Redesigning a nanobody against a nuclear transport factor 2 family protein

The target is a nuclear transport factor 2 family protein.

Target sequence: MTKAEAYVDAWRLGYKGDFFLVDQIYHVDYKSFDYRTGIEANLEDDKVITSTLNAVMTIGHFQIIYESEEFLCIECFVKRNYTEISGSEPDYAVRITAVHYQDGKIIAQKTSTNPLDFDPSEYFEWNWEDYE

Starting nanobody, numbered sequentially: QVQLVESGGGSVQAGGSLRLSCAASGSLFILESMGWYRQAPGKQRELVAAISNDGSTNYADFVKGRFTISRDNAKNTVYLQMNSLKPEDTAVYYCKAEVIFHIGWGPPEDYWGQGTQVTVSS

All structures and outcomes here come from computed predictions, with no affinity measured.

1. Q: In the nanobody, CDR1 residue Phe29 grazes the target's Ile39. In CDR3, Phe101 rests on target Ile49, while Glu109 hydrogen-bonds to target Asn54 and forms a salt bridge with Arg80. How does F29Y/F101L/E109D stack up against the starting design on predicted binding? A: Behind it. No reliable binding pose emerges, so no single replacement can be blamed. The starting design remains the current lead.

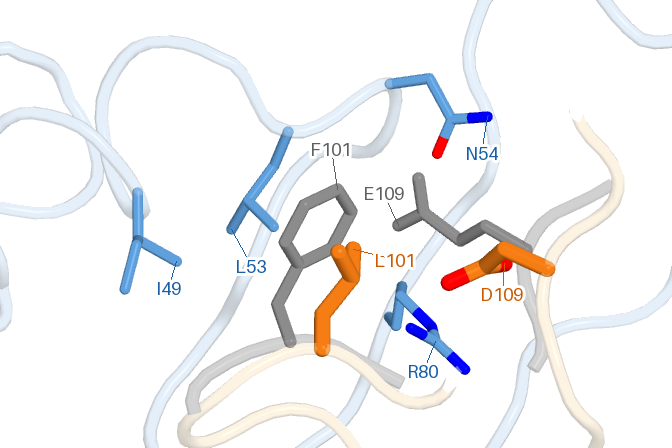
F101L and E109D near target Ile49, Asn54 and Arg80, with old side chains gray, new ones orange and target residues blue. Throughout, dashed lines are the polar contacts of just the one model drawn; only those that persist from model to model count as bonds in the text.

2. Q: In CDR3, Gly104 and Pro107 make backbone hydrogen bonds to the target's Arg36 and Arg80 respectively, and Pro107 also touches its Asp91. Would G104Q/P107D be a stronger or weaker candidate? A: Neither; predicted binding seems equivalent. Gln104 keeps the backbone bond and reaches target Leu53, but Asp107 only skims Arg80. Gains and losses may cancel, and the lead stays.

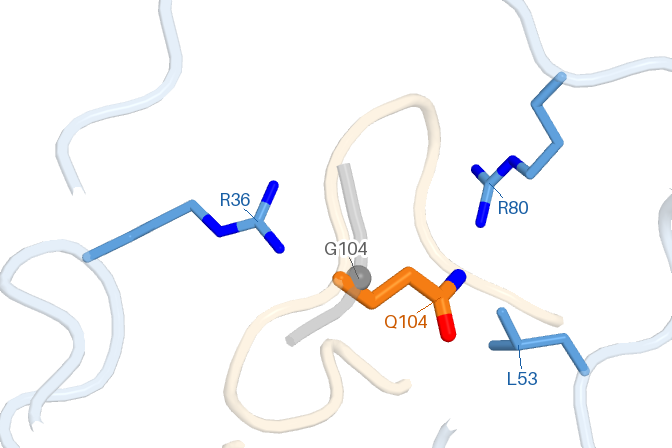
G104Q with target Arg36, Leu53 and Arg80.

3. Q: The nanobody's Phe29, Ile30 and Phe101 lie by the target's Ile39, Thr37 and Ile49 respectively. What does F29D/I30V/F101S do to predicted binding? A: It weakens it, leaving no dependable pose. Swapping two aromatic rings for small polar groups may remove useful hydrophobic surface, though the effects cannot be separated.

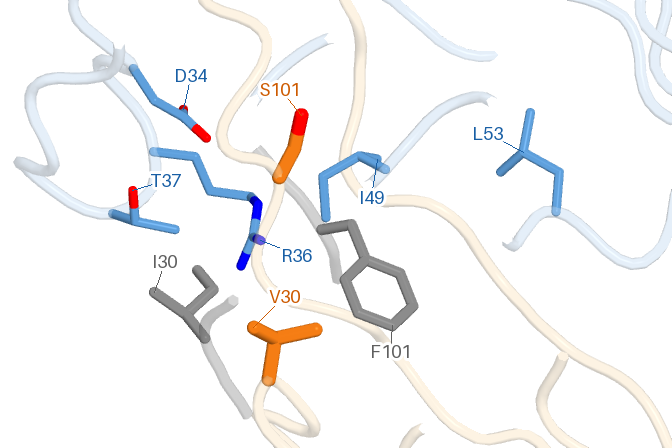
F101S and I30V near target Thr37, Ile49 and Leu53.

4. Q: Nanobody Glu109 makes polar contacts with the target's Asn54 and Arg80. What is the binding outcome of E109F? A: Improved binding is predicted. Phe109 lies against target Tyr82, and nanobody Phe101 gains a contact with target Leu53. Aromatic packing is apparently worth more here than a salt bridge, which can contribute little when exposed to water. This becomes the current lead.

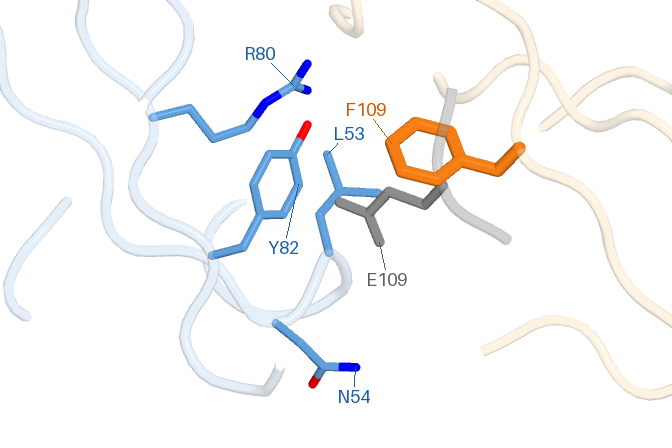
E109F with target Asn54, Arg80 and Tyr82.

5. Q: In the lead's CDR3, Ile103 hydrogen-bonds through its backbone to the target's Arg95. How does I103L compare on predicted binding? A: It comes out ahead. Leu103 keeps that bond and adds contact with target Thr111, while nanobody Gly104 regains its backbone bond to target Arg36. Leucine branches farther from the backbone, which probably fits this spot better. The replacement is carried forward.

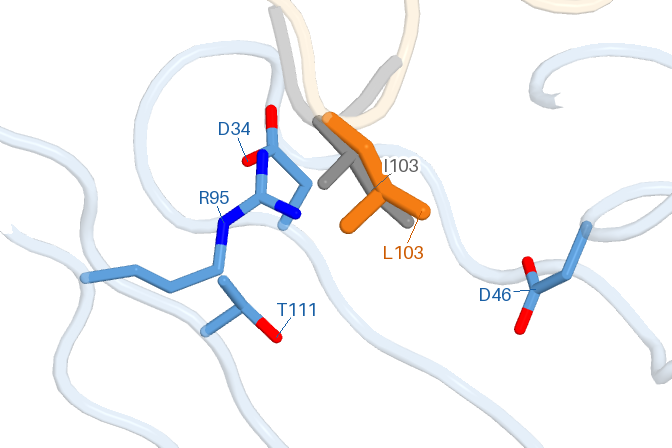
I103L with target Asp34, Arg95 and Thr111.

6. Q: Trp105 in CDR3 covers the target's Met57, Val78, Arg80, Ala93, Thr113 and Pro115, and hydrogen-bonds to Arg80 and Asp91. Would W105A make a stronger or weaker binder? A: Weaker, the prediction suggests. Ala105 only brushes its surroundings, and both hydrogen bonds disappear. A methyl group is probably too small for this largely hydrophobic pocket.

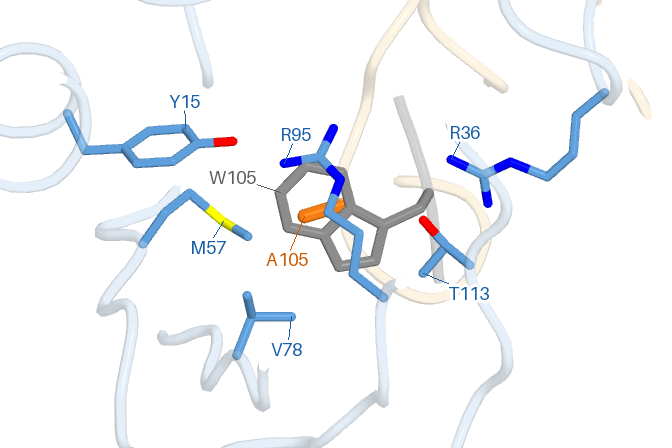
W105A near target Met57, Val78 and Thr113, with the old binder laid onto the new pose.

7. Q: In CDR3, Ile100 leans on the target's Arg36, while Leu103 contacts its Arg95 and Thr111. What does I100T/L103Y do to predicted binding? A: It weakens it. Tyr103 hydrogen-bonds to target Asp34 and Asp46, but Thr100 hardly reaches Arg36, and nanobody Gly104 loses its bond to that arginine. A looser hold on Arg36 may outweigh the new bonds.

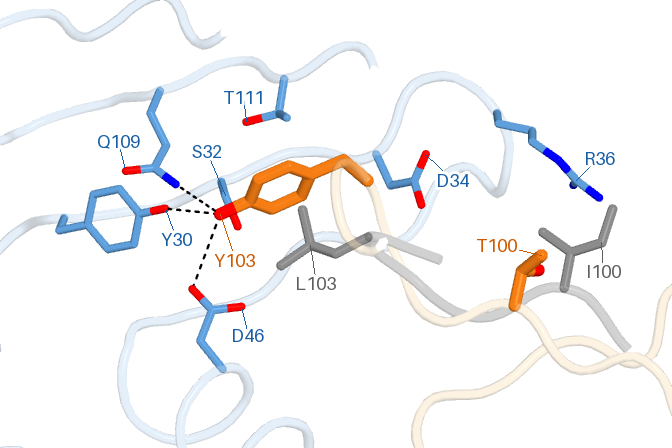
L103Y and I100T with target Asp34, Arg36, Asp46 and Thr111.

8. Q: Leu28 in CDR1 sits against Asp45 and Ile49 on a target helix. How does binding fare with L28R? A: It is predicted to be impaired. Arg28 forms a salt bridge with Asp45 but gives up Ile49, as does nanobody His102. The charge pair seems a poor trade for nonpolar contact with this helix.

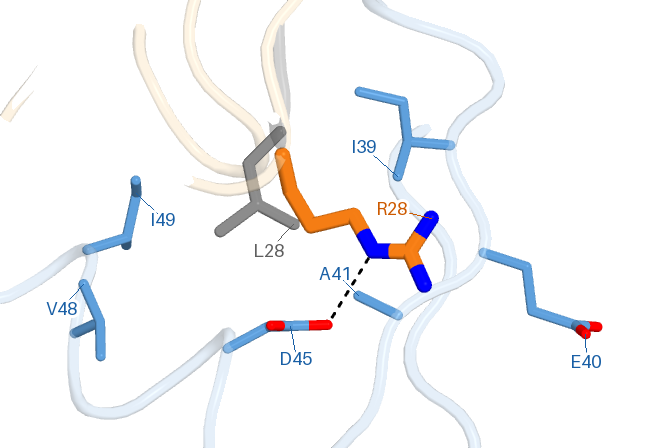
L28R with target Asp45, Val48 and Ile49.

9. Q: Nanobody Ile30 touches the target's Thr37, and Ile100 its Arg36. His102 in CDR3 hydrogen-bonds to target Ser32 and Asp46 amid Asp34, Ile39, Ala41 and Ile49. How does I30K/I100P/H102F stack up against the current lead? A: Far behind in predicted binding, with no credible pose. Phenylalanine cannot make histidine's side-chain hydrogen bonds, proline constrains the loop and lysine adds charge. Any of these could be responsible.

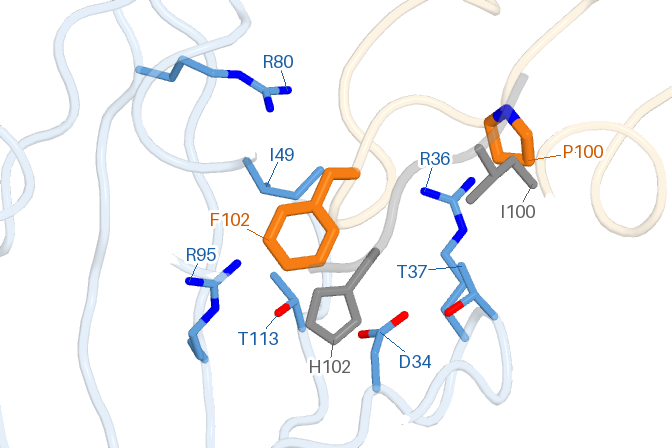
H102F and I100P laid onto the lead's pose, near target Asp34, Arg36 and Ile49.

10. Q: The lead's Ile30 meets target Thr37, and its Leu103 meets target Arg95 and Thr111. Would I30A/L103Y be a stronger or weaker candidate? A: Neither; predicted binding is about equal. Ala30 still touches Thr37, and the pose shifts, with Tyr103 hydrogen-bonding to target Tyr7, Tyr26, Asp34 and Gln109. Nanobody Trp105 loses its hold on target Arg80, perhaps offsetting those gains. The lead is unchanged.

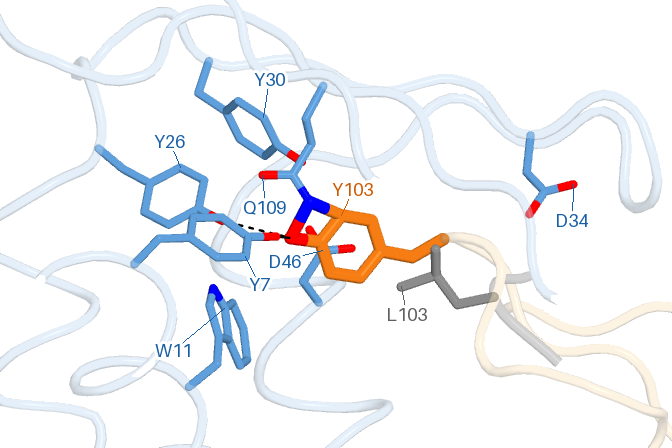
L103Y with target Tyr7, Tyr26, Asp34 and Gln109.

11. Q: Nanobody Trp105 occupies the target pocket around Met57, Val78 and Ala93. What does W105H do to predicted binding? A: It weakens it greatly, and no trustworthy pose is found. Histidine is aromatic but much more polar, so it probably suits these greasy walls poorly.

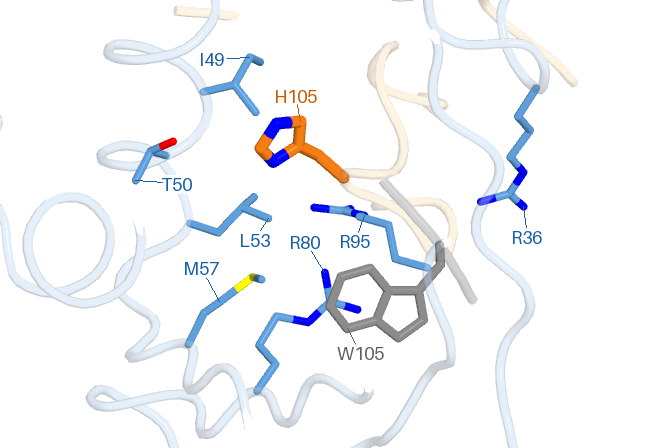
W105H laid onto the lead's pose, near target Met57, Arg80 and Arg95.

12. Q: Ile30 in CDR1 rests against the target's Thr37. What is the binding outcome of I30P? A: Predicted binding is severely impaired, with no convincing pose. Since alanine is tolerated here in design 10, the likelier problem is proline's rigid backbone distorting CDR1, rather than lost bulk.

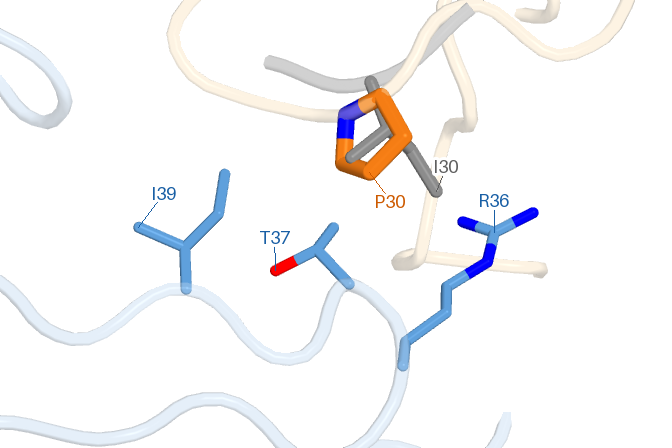
I30P laid onto the lead's pose, near target Arg36, Thr37 and Ile39.

13. Q: Nanobody Phe29 makes only glancing contact with the target's Ile39. How does F29L compare with the current lead? A: It falls behind on predicted binding. Leu29 skims Ile39 too, so the local contact explains little. Farther off, nanobody Trp105 loses its hydrogen bonds to target Arg80 and Asp91, hinting that Phe29 helps position the loops.

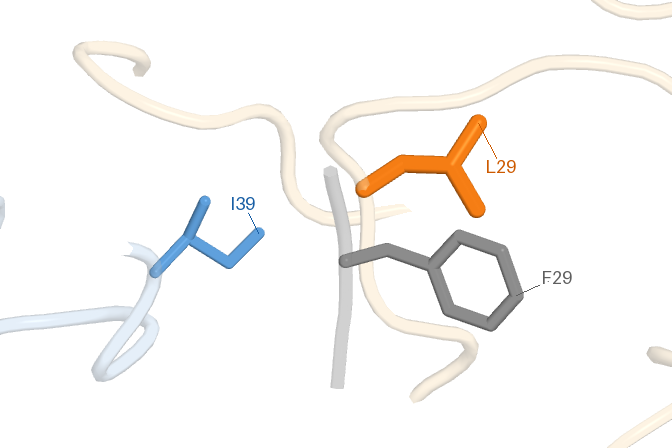
F29L beside target Ile39.

14. Q: Nanobody Leu28 contacts the target's Asp45 and Ile49, and the Gly104 backbone bonds to target Arg36. Would L28V/G104S bind more strongly or more weakly? A: More strongly, by prediction. Val28 touches Asp45 and Ile39, while Ser104 keeps the backbone bond to Arg36 and adds one from its hydroxyl. That extra bond may help, though neither replacement is tested alone. Both enter the current lead.

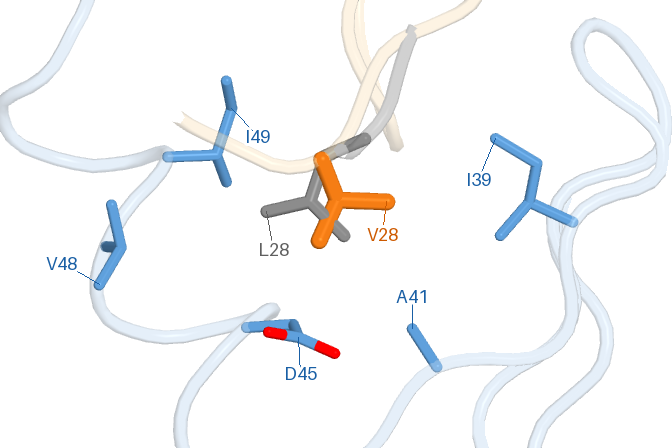
L28V with target Ile39, Asp45 and Ile49.

15. Q: Nanobody Val28 now touches target Ile39 and Asp45, and Ile30 touches Thr37 and Ile39. His102 rests on target Ala41 and hydrogen-bonds to Asp46. What does V28L/I30V/H102Y do to predicted binding? A: It strengthens it. The restored Leu28 spans target Asp45, Val48 and Ile49, and Val30 keeps isoleucine's contacts. Tyr102 hydrogen-bonds to target Ser32 and Asp46 while lying against Asp34, Ile39, Ala41 and Ile49. A ring with a polar tip plausibly suits this mixed surface, but the credit is shared. All three are carried forward.

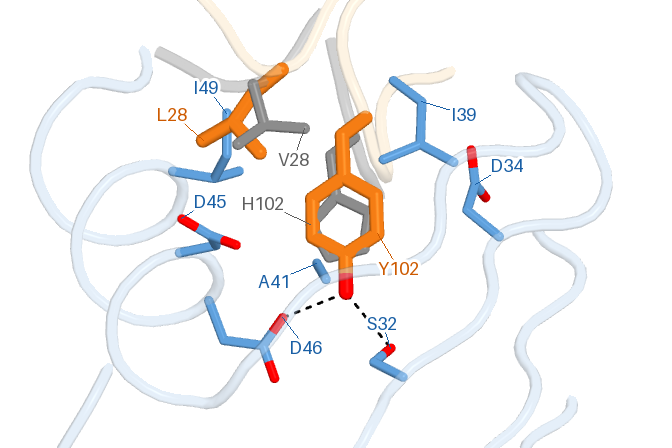
H102Y and V28L with target Ser32, Ile39, Asp45, Asp46 and Ile49.

16. Q: Nanobody Trp105 fills the target pocket by Met57, Val78 and Ala93, touches Pro115 and hydrogen-bonds to Arg80 and Asp91. How does binding fare with W105V? A: It is predicted to improve. Val105 gives up Asp91 and Pro115 but retains target Met57, Val78, Ala93, Thr113 and the backbone bond to Arg80. Nanobody Ser104, Pro107 and Phe109 gain contacts with target Leu53, Arg80 and Val56 respectively. Valine seems to offer the hydrophobic contact that alanine and histidine lack, while letting the loop settle closer. It joins the lead.

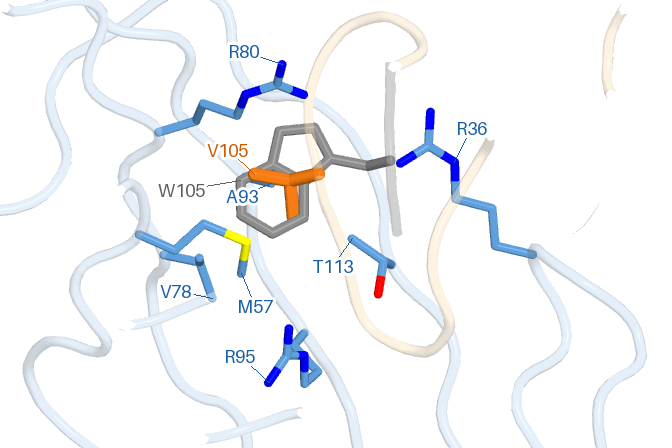
W105V with target Met57, Val78, Arg80, Ala93 and Thr113.

The best design overall carries I30V/H102Y/I103L/G104S/W105V/E109F. It has a confidently modelled interface and is predicted to bind far better than the starting nanobody.

Final sequence: QVQLVESGGGSVQAGGSLRLSCAASGSLFVLESMGWYRQAPGKQRELVAAISNDGSTNYADFVKGRFTISRDNAKNTVYLQMNSLKPEDTAVYYCKAEVIFYLSVGPPFDYWGQGTQVTVSS

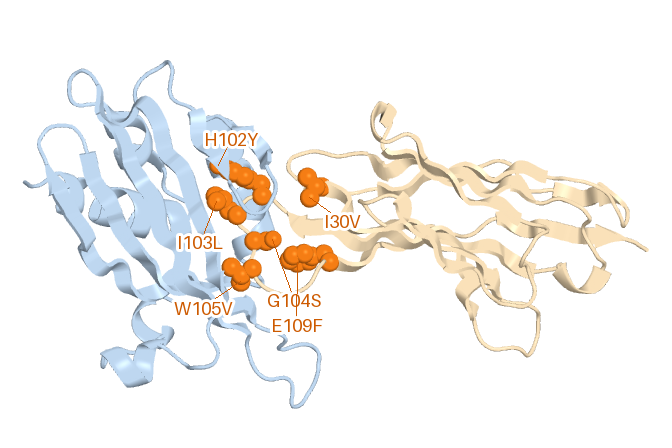
The final complex, with the target pale blue, the nanobody pale orange and side chains that differ from the start as orange spheres.

The predictions favor an interface carried mainly by CDR3. Nanobody position 105 wants a hydrophobic side chain for the target's Met57, Val78 and Ala93, with valine preferred to tryptophan. Leucine suits 103, beside target Thr111, and phenylalanine suits 109, by target Leu53, Val56 and Arg80. The best combination also has Tyr102 reaching target Ser32 and Asp46, Ser104 bonding to target Arg36, and nonpolar Ile100 and Phe101 against target Arg36 and Ile49 respectively. Backbone hydrogen bonds tie the loop to the target's Asp34, Arg36, Arg80 and Arg95.

In CDR1, the predictions favor aliphatic side chains at 28 and 30, against the target's Asp45 helix and Thr37, and keeping Phe29 despite its slight contact. They argue against alanine or histidine at 105, proline at 30, leucine at 29 and arginine at 28. At both 28 and 109, the modelled target prefers a well-fitted nonpolar side chain to a salt bridge.